Mutating a nanobody against a Clostridium BMC domain protein

The surface this nanobody covers is one face of a helix and the neighbouring strand and loop of its target, a BMC domain-containing protein from Clostridium. The sequence shown may be just one domain of that protein. All structures and outcomes here are computed rather than measured, so read each effect on binding as a prediction.

Target: MNKSIGIIETLGYTAALIAADMMLKMAYVDIVKIETIGSGLVSTIIEGDIESVKVALEVGAEAARSSGELIGIHSIAKPLLDLKHEVL

Starting nanobody: QVKLEESGGGLVQAGGSLRLSCAASGSISDIFQTGWFRQAPGKEREFVADIFSALGSTYYADSVKGRFTIYRDNYKNTVYLQMNSLKPEDTAVYYCNALLFTTMQQYWGQGTQVTVSS

A model of the two together, with the target as the first chain:
């Protein structure tokens, strides 16, 4: 069974780093990737069990909202086997 | 599937208070985030406040910060919006919204009218 994936999108790299730091401190997740996609948009991708991703996305969103602009959050609760190759 | 039923709207004088309720039923264990939005006539729907299910973190629009409080009663599966120091500008239909974690689908209630008279 694949682990769950969470995604936080922010405006600005600083908001992404603060969110990532909080997620690692408060939840048992791994940072898979932090990717800048232009115009100041930054995507932070995390991986962990489903309950850990829920907690991480909550604390990450809170941190992003406090330090910058949160654009969105997403989850893939049960990703397909090849998702990492196609997305990451 | 989630069903949301809002209640608690009504007519109140400026400076008054109301408490809105959003009762959830159905697949409620998958709710990740619950929130309130409002829409005044001729305007776009706007965010008011939300609360996350895992730890209960809350967030407010600047226009309501310090006056409104969102909180959850997990026993009743109900999210409340306590609205204090109401202003005529708060007049709108208030909608409850829930976001499910596994599908990222959103569900909306039918709305409840709040009218604040001067």
């Amino acid at each position: 069974m694949n682990k769950s994936i969470g995604i936080i999108e922010t405006l600005g790299y600083t908001a992404a780093l603060i969110a990532a730091d909080m997620m690692l401190k408060m939840a048992y997740v791994d940072i898979v990737k932090i990717e800048t996609i232009g115009s100041g948009l930054v995507s932070t991708i995390i991986e962990g069990d489903i309950e850990s991703v829920k907690v991480a996305l909550e604390v990450g969103a809170e941190a992003a909202r406090s330090s910058g602009e949160l654009i969105g959050i997403h989850s893939i609760a049960k990703p397909l086997l090849d998702l990492k190759h196609e997305v990451l | 599937q989630v069903k949301l039923e809002e209640s608690g709207g009504g007519l109140v004088q400026a400076g008054g208070s109301l408490r809105l309720s959003c009762a959830a039923s159905g697949s409620i264990s998958d709710i990740f985030q619950t929130g309130w939005f409002r829409q005044a006539p001729g305007k776009e729907r706007e965010f008011v406040a939300d609360i996350f299910s895992a730890l209960g973190s809350t967030y407010y629009a600047d226009s309501v910060k310090g006056r409104f409080t969102i909180y959850r009663d997990n026993y009743k599966n109900t999210v409340y919006l306590q609205m204090n120091s109401l202003k005529p500008e708060d007049t709108a239909v208030y909608y409850c919204n829930a976001l499910l974690f596994t599908t990222m689908q959103q569900y909306w209630g039918q709305g409840t009218q709040v009218t604040v008279s001067s």

Numbering runs sequentially along each chain, without an antibody scheme. The target's helical surface presents nonpolar side chains such as Ile50, Val53 and Leu57 alongside the charged Lys54, Glu58, Glu62 and Arg65. Its strand supplies Ile73, His74 and Ser75, and its loop Ala77. All mutations are in the nanobody, and each mutant is made from the running best, initially the starting design.

1. A54L enlarges the nanobody's Ala54, in CDR2, which touches the target's Val55 and makes a backbone hydrogen bond to Glu58. Is this mutant predicted to bind less well than the running best? No; better binding is predicted, and A54L is carried forward. Leu54 loses the hydrogen bond but keeps Val55 and reaches the target's Lys54, probably burying the nonpolar stem of that lysine.

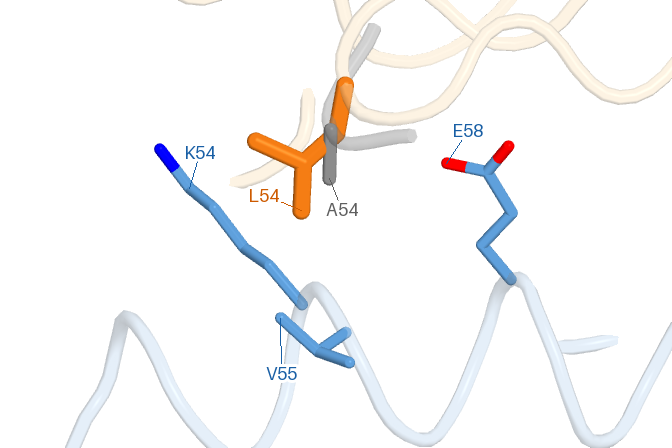
A54L beside the target's Lys54, Val55 and Glu58, with the old side chain gray, the new one orange and target residues blue. Throughout, dashed lines are the polar contacts of just the one model drawn; a bond that most other predictions lack is treated as absent in the text.

2. F52N replaces Phe52 of CDR2, whose ring lies against the target's Glu58, Ala61 and Ile73. Might this change make the nanobody a weaker binder, as modelled? Yes, far weaker by prediction, so it is dropped. No reliable bound structure emerges. A small polar amide probably cannot cover the nonpolar surface between helix and strand.

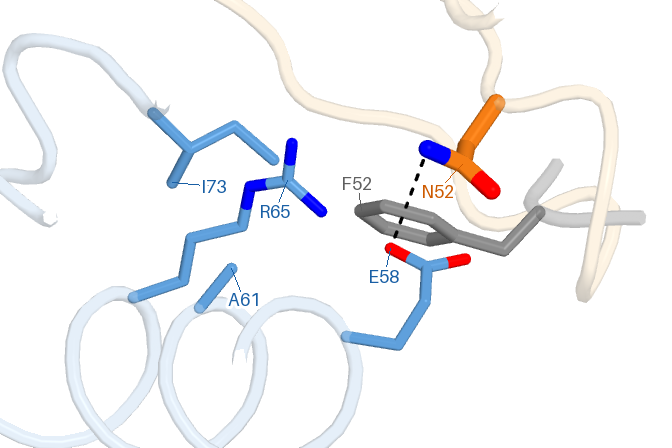
F52N with the target's Glu58, Ala61, Arg65 and Ile73.

3. F32H and F101L come together. Phe32, in CDR1, touches the target's Lys54, Leu57 and Ile73. Phe101, in CDR3, sits among the target's Ile50, Val53, Lys54, Ser75 and Ala77, with a backbone hydrogen bond to Ser75. Does the pair strengthen or weaken the modelled complex? It is predicted to weaken it greatly and is discarded. The nanobody's placement becomes uncertain. Both mutations remove a large nonpolar ring, and either could be responsible.

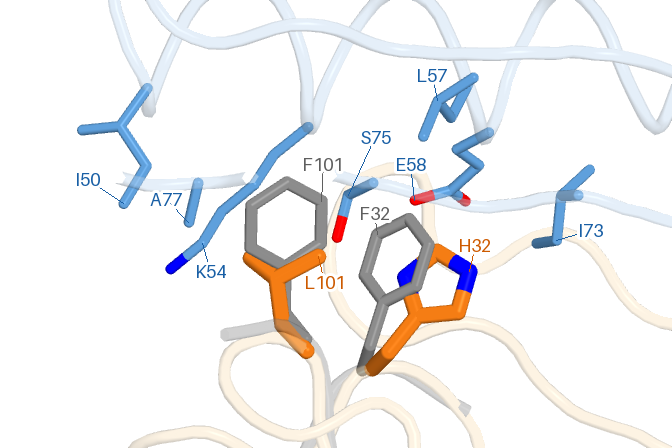
F32H and F101L laid onto the earlier pose, near the target's Ile50, Lys54, Leu57 and Ile73.

4. F52L changes the ring against the target's Ala61 and Ile73, while Y59E replaces Tyr59 of CDR2, which leans on the target's Arg65. Is poorer binding expected from this mutant? Yes, much poorer binding is expected, and the running best stands. The model finds no convincing arrangement. Glutamate could in principle pair with arginine, but any such gain seems not to offset the loss of these aromatic rings.

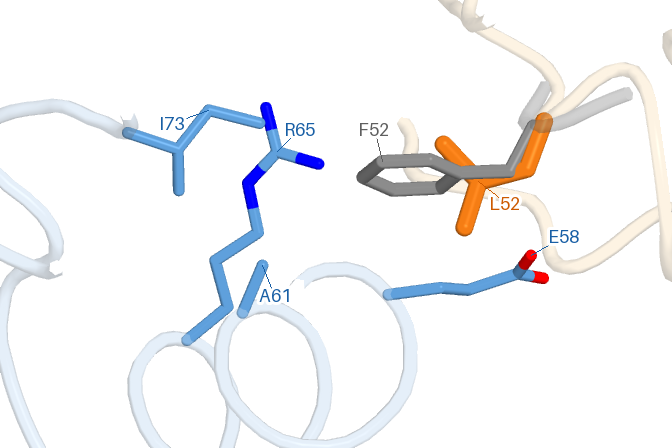
F52L laid onto the earlier pose, with the target's Glu58, Ala61, Arg65 and Ile73.

5. F101V puts valine in place of the ring nestled by the target's Ile50, Val53 and Ala77. Might this be predicted to make a weaker binder? Yes, by a large predicted margin, and it is not kept. No dependable complex results. Valine is nonpolar but probably too short to fill this hollow.

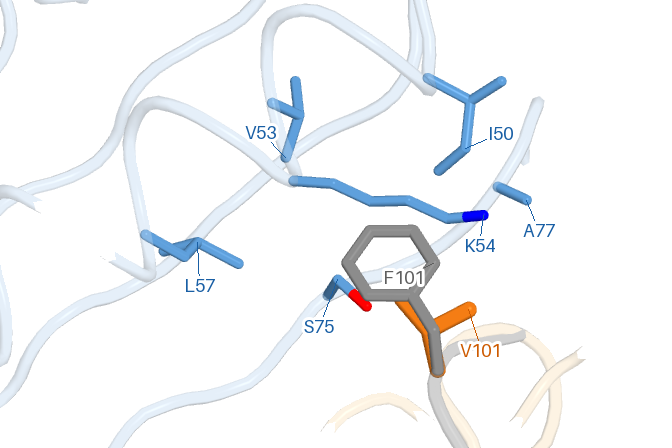
F101V among the target's Ile50, Val53, Lys54, Ser75 and Ala77.

6. D50S and Y59Q alter CDR2 where it meets the target's Arg65, which forms a salt bridge with Asp50 and rests against Tyr59. Is the computed complex strengthened or weakened? Greatly weakened, the prediction says, so neither mutation stays. The binding geometry is unresolved. The arginine loses both a countercharge and a flat surface to lie on, and these losses cannot be weighed separately.

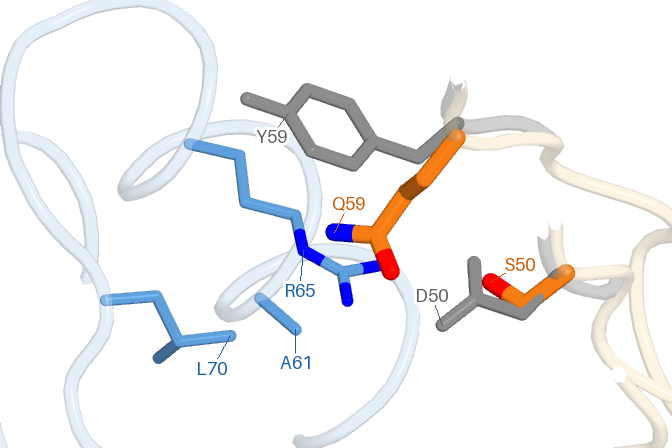
D50S and Y59Q laid onto the earlier pose, with the target's Ala61, Arg65 and Leu70.

7. T102Q lengthens Thr102 of CDR3, which touches the target's Ala77. Is this mutant expected to bind less well than the running best? Yes, weaker binding is predicted, and threonine stays. Gln102 keeps Ala77 and also reaches the target's Ile50, so added contact need not help. A flexible polar side chain may gain little from these nonpolar neighbours.

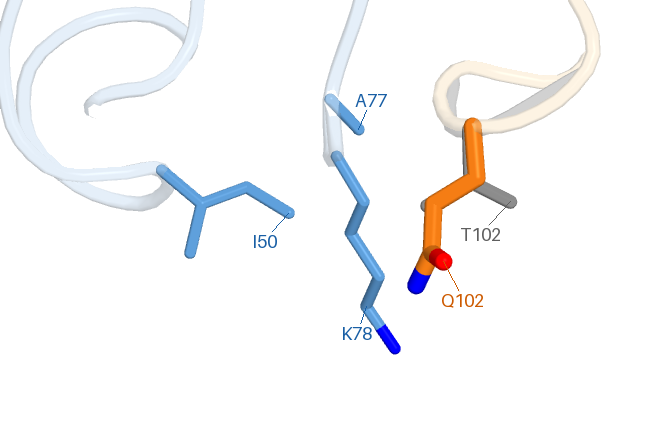
T102Q beside the target's Ile50, Ala77 and Lys78.

8. F32Y adds a hydroxyl to the ring on the target's Leu57 and Ile73, and F52R replaces the ring on Glu58, Ala61 and Ile73. Are these changes predicted to make a weaker binder? Yes, a far weaker one as modelled, and they are set aside. No trustworthy docking remains. Arginine might suit Glu58, but both mutations bring polar groups to a largely nonpolar patch, and either may be costly.

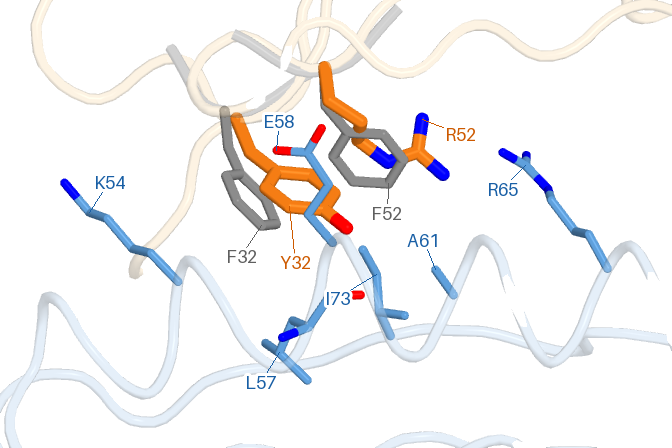
F32Y and F52R laid onto the earlier pose, near the target's Leu57, Glu58, Ala61 and Ile73.

9. S57F replaces Ser57 of CDR2, which hydrogen-bonds to the target's Glu58 and Glu62, while Y59W enlarges the ring on Arg65. Does this strengthen or weaken the modelled complex? It is predicted to weaken it and is not adopted. Phe57 touches the target's Glu58, Val59 and Glu62 without hydrogen bonding, and Trp59 still meets Arg65. Glu58 also loses its bond to the nanobody's Gly56 backbone, while gaining one to Leu54 and a contact with Phe32. The glutamates may miss the serine, though tryptophan could share the cost.

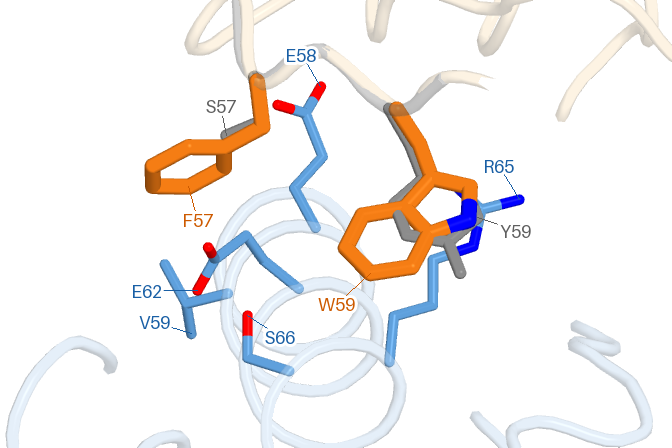
S57F and Y59W with the target's Glu58, Val59, Glu62 and Arg65.

10. F32Q and F52N substitute amides for the rings that share the target's Ile73. Is less binding expected than from the running best? Yes, far less is expected, and both rings are retained. The model cannot place this mutant with confidence. F52N alone already has such an effect, so we learn little about Gln32.

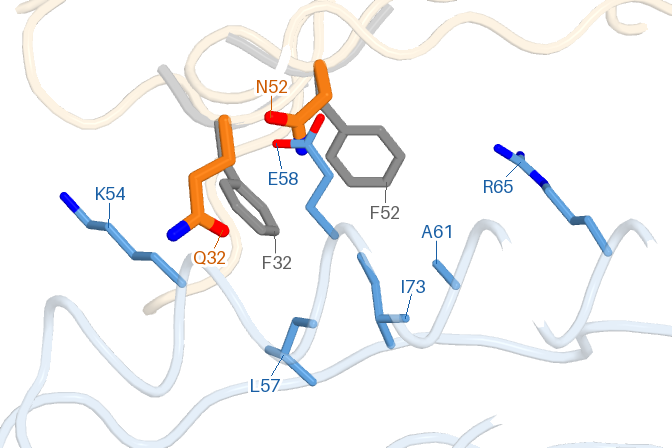
F32Q and F52N laid onto the earlier pose, near the target's Leu57, Glu58, Ala61 and Ile73.

11. Q33L changes Gln33 of CDR1, which only grazes the target's Arg65, and Q105E changes Gln105 of CDR3, which has no lasting contact with the target. Might this pair make a weaker binder, as modelled? Not weaker; it is predicted to be stronger, and both mutations join A54L in the running best. Neither new residue touches the target steadily, so contacts do not explain the gain. Loop shape or overall charge might matter, but neither mutation can be credited alone.

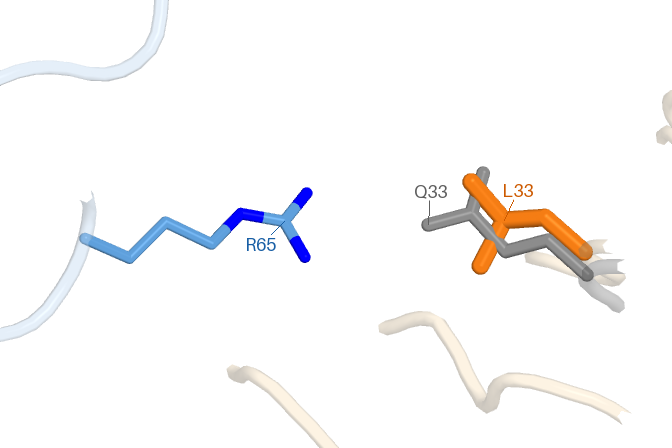
Q33L with the target's Arg65.

12. F101L, now by itself, replaces the ring lodged among the target's Ile50, Val53, Lys54, Ser75 and Ala77. Does it strengthen or weaken the computed complex? The prediction is a severe weakening, so Phe101 stays. There is no credible bound structure. Leucine is larger than valine, yet the hollow seems to need a broad, flat ring.

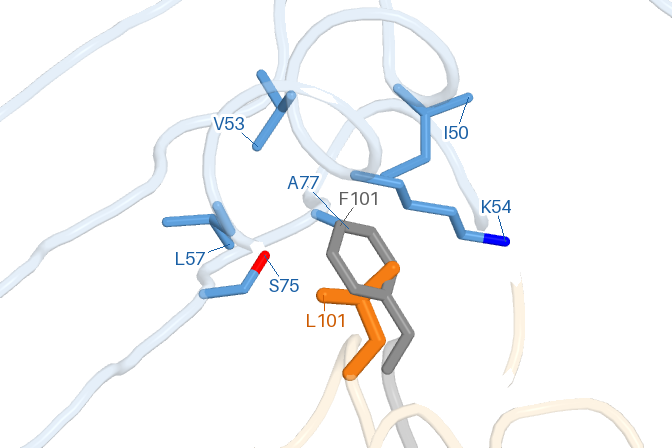
F101L among the target's Ile50, Val53, Lys54, Ser75 and Ala77.

13. L54I reshapes the leucine touching the target's Lys54 and Val55, while F101Q puts an amide in place of the ring by Ile50 and Val53. Would poorer binding be predicted? Yes, much poorer binding is predicted, and the mutant is dropped. Its orientation on the target is unclear. Given the other replacements of Phe101, glutamine is the likelier cause, and Ile54 cannot be judged.

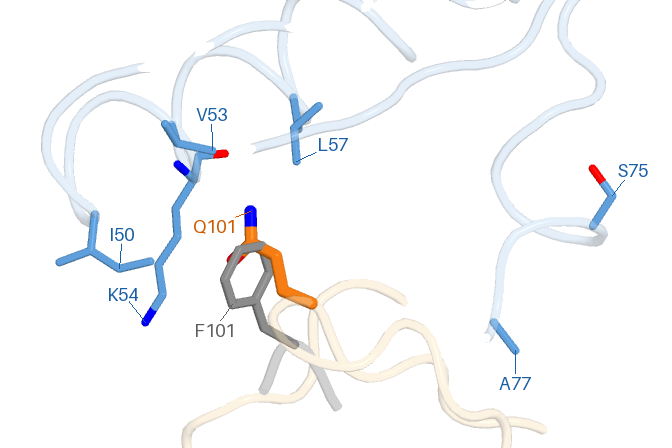
F101Q among the target's Ile50, Val53, Lys54, Ser75 and Ala77.

14. F101Y keeps the ring beside the target's Ile50, Val53 and Ala77 and adds a hydroxyl. Is that expected to make the nanobody a weaker binder? Yes, far weaker as modelled, and it is not kept. Again no reliable complex appears. Being aromatic is apparently not enough: the hydroxyl may lack room or a hydrogen-bond partner in a snug, nonpolar site.

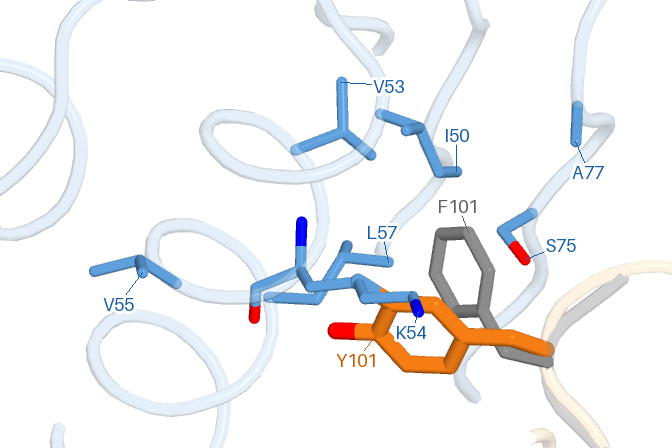
F101Y among the target's Ile50, Val53, Lys54, Leu57 and Ala77.

15. L54V shortens the side chain lying against the target's Lys54 and Val55. Is the modelled complex strengthened or weakened? Neither; predicted binding is about the same, and leucine stays. Val54 keeps the target's Lys54, gives up Val55 and regains the backbone hydrogen bond to Glu58. Leucine and valine both reach the lysine where alanine does not, which suggests that this contact is the useful one.

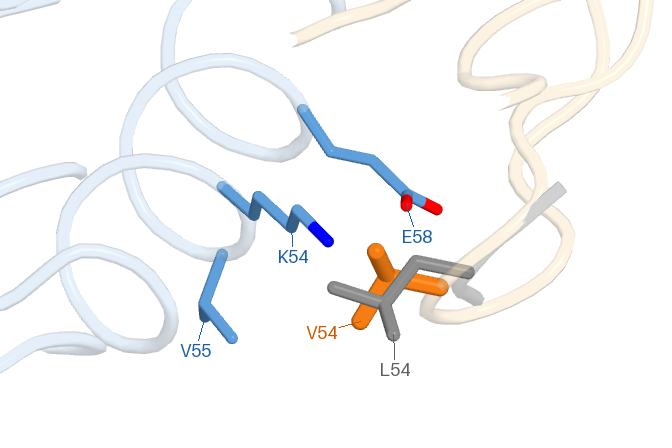
L54V beside the target's Lys54, Val55 and Glu58.

16. D50Y and Y59L replace the salt bridge and the ring that meet the target's Arg65. Would this mutant be expected to bind less well? Yes, far weaker binding is expected, and the running best is unchanged. No well-defined complex is found. A ring at position 50 apparently cannot make up for removing the charge and Tyr59 together, and it may also crowd the site.

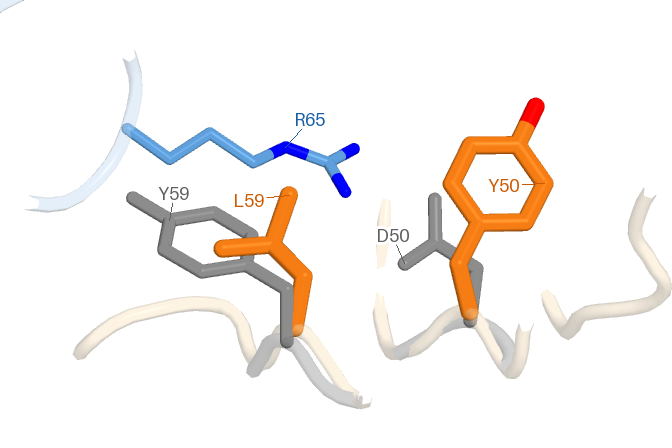
D50Y and Y59L laid onto the earlier pose, with the target's Arg65.

17. L55Y enlarges Leu55 of CDR2, which touches the target's Glu58 and bonds to it through the backbone, while Y59N shrinks the residue on Arg65. Might the computed result be a weaker binder? Yes, much weaker by prediction, so it is discarded. Tyr55 keeps its hold on Glu58 and adds the target's Val55 and Val59, and Asn59 still touches Arg65. Phe101 trades the target's Ala77 for Leu57. These contacts do not clearly explain so large a drop, though asparagine offers arginine less surface.

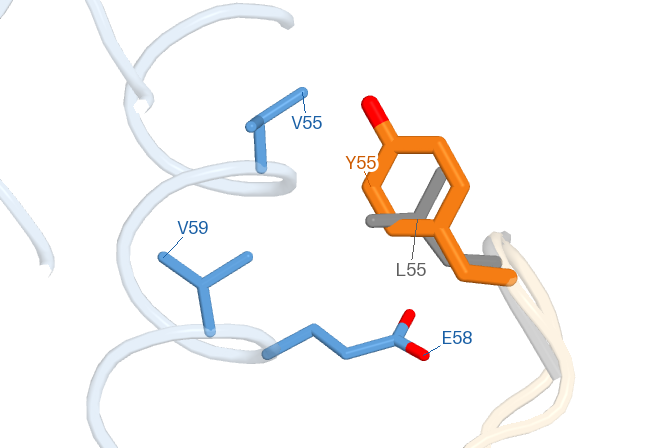
L55Y beside the target's Val55, Glu58 and Val59.

18. S57F again replaces the serine bonded to the target's Glu58 and Glu62, now with Y59F, which removes the hydroxyl from the ring on Arg65. Does this strengthen or weaken the modelled complex? It weakens it in the prediction and is not adopted. Phe59 still meets Arg65, the contacts around Glu58 rearrange as in the earlier S57F mutant, and Phe101 slips off Ala77. The lost serine hydrogen bonds are the shared suspect, although S57F is not tested alone.

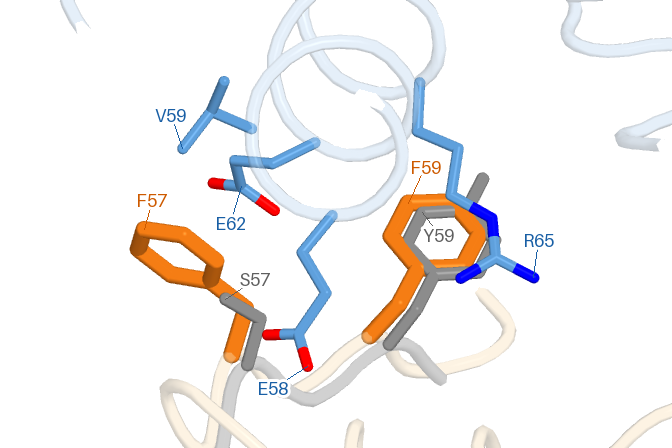
S57F and Y59F with the target's Glu58, Val59, Glu62 and Arg65.

19. F32W enlarges the ring resting on the target's Lys54, Leu57 and Ile73. Is this mutant predicted to bind less well than the running best? Yes, weaker binding is expected, and Phe32 stays. Trp32 touches the same residues, so the contacts give no clear reason. Its larger ring may simply fit less comfortably.

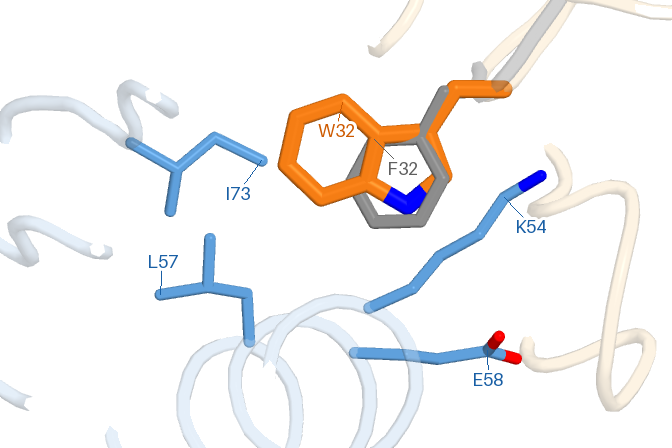
F32W with the target's Lys54, Leu57, Glu58 and Ile73.

The best design overall carries Q33L, A54L and Q105E. It is predicted to bind far better than the starting nanobody, with a confidently modelled interface.

Final nanobody: QVKLEESGGGLVQAGGSLRLSCAASGSISDIFLTGWFRQAPGKEREFVADIFSLLGSTYYADSVKGRFTIYRDNYKNTVYLQMNSLKPEDTAVYYCNALLFTTMEQYWGQGTQVTVSS

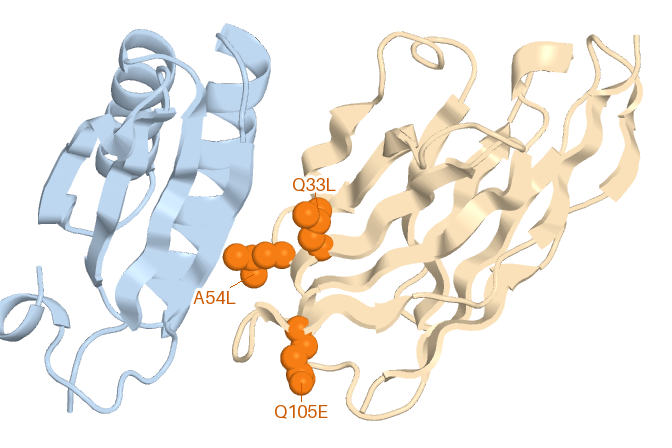
The whole final complex, with the target pale blue, the nanobody pale orange and the side chains that differ from the start as orange spheres.

What does this target want from a binder? The predictions favor phenylalanines over the nonpolar surface between its helix and strand. The clearest case is the nanobody's position 101, by the target's Ile50 and Val53, where even leucine and tyrosine cost a great deal. Phe52, over Ala61 and Ile73, is strongly preferred to asparagine, and Phe32, over Leu57, is preferred to tryptophan. Leucine or valine suits position 54, against the target's Lys54, and threonine suits position 102 better than glutamine.

Along the charged part of the helix, the predictions favor keeping the CDR2 backbone and Ser57 hydrogen-bonded to Glu58, with Ser57 also reaching Glu62, and keeping Asp50 and Tyr59 on Arg65. That evidence comes from paired mutations, as does the preference for Leu33 with Glu105, which lie outside the steady contacts. The predictions argue against shrinking the central rings or making them polar, stripping Arg65 of its partners, and adding bulk merely to touch more of the target.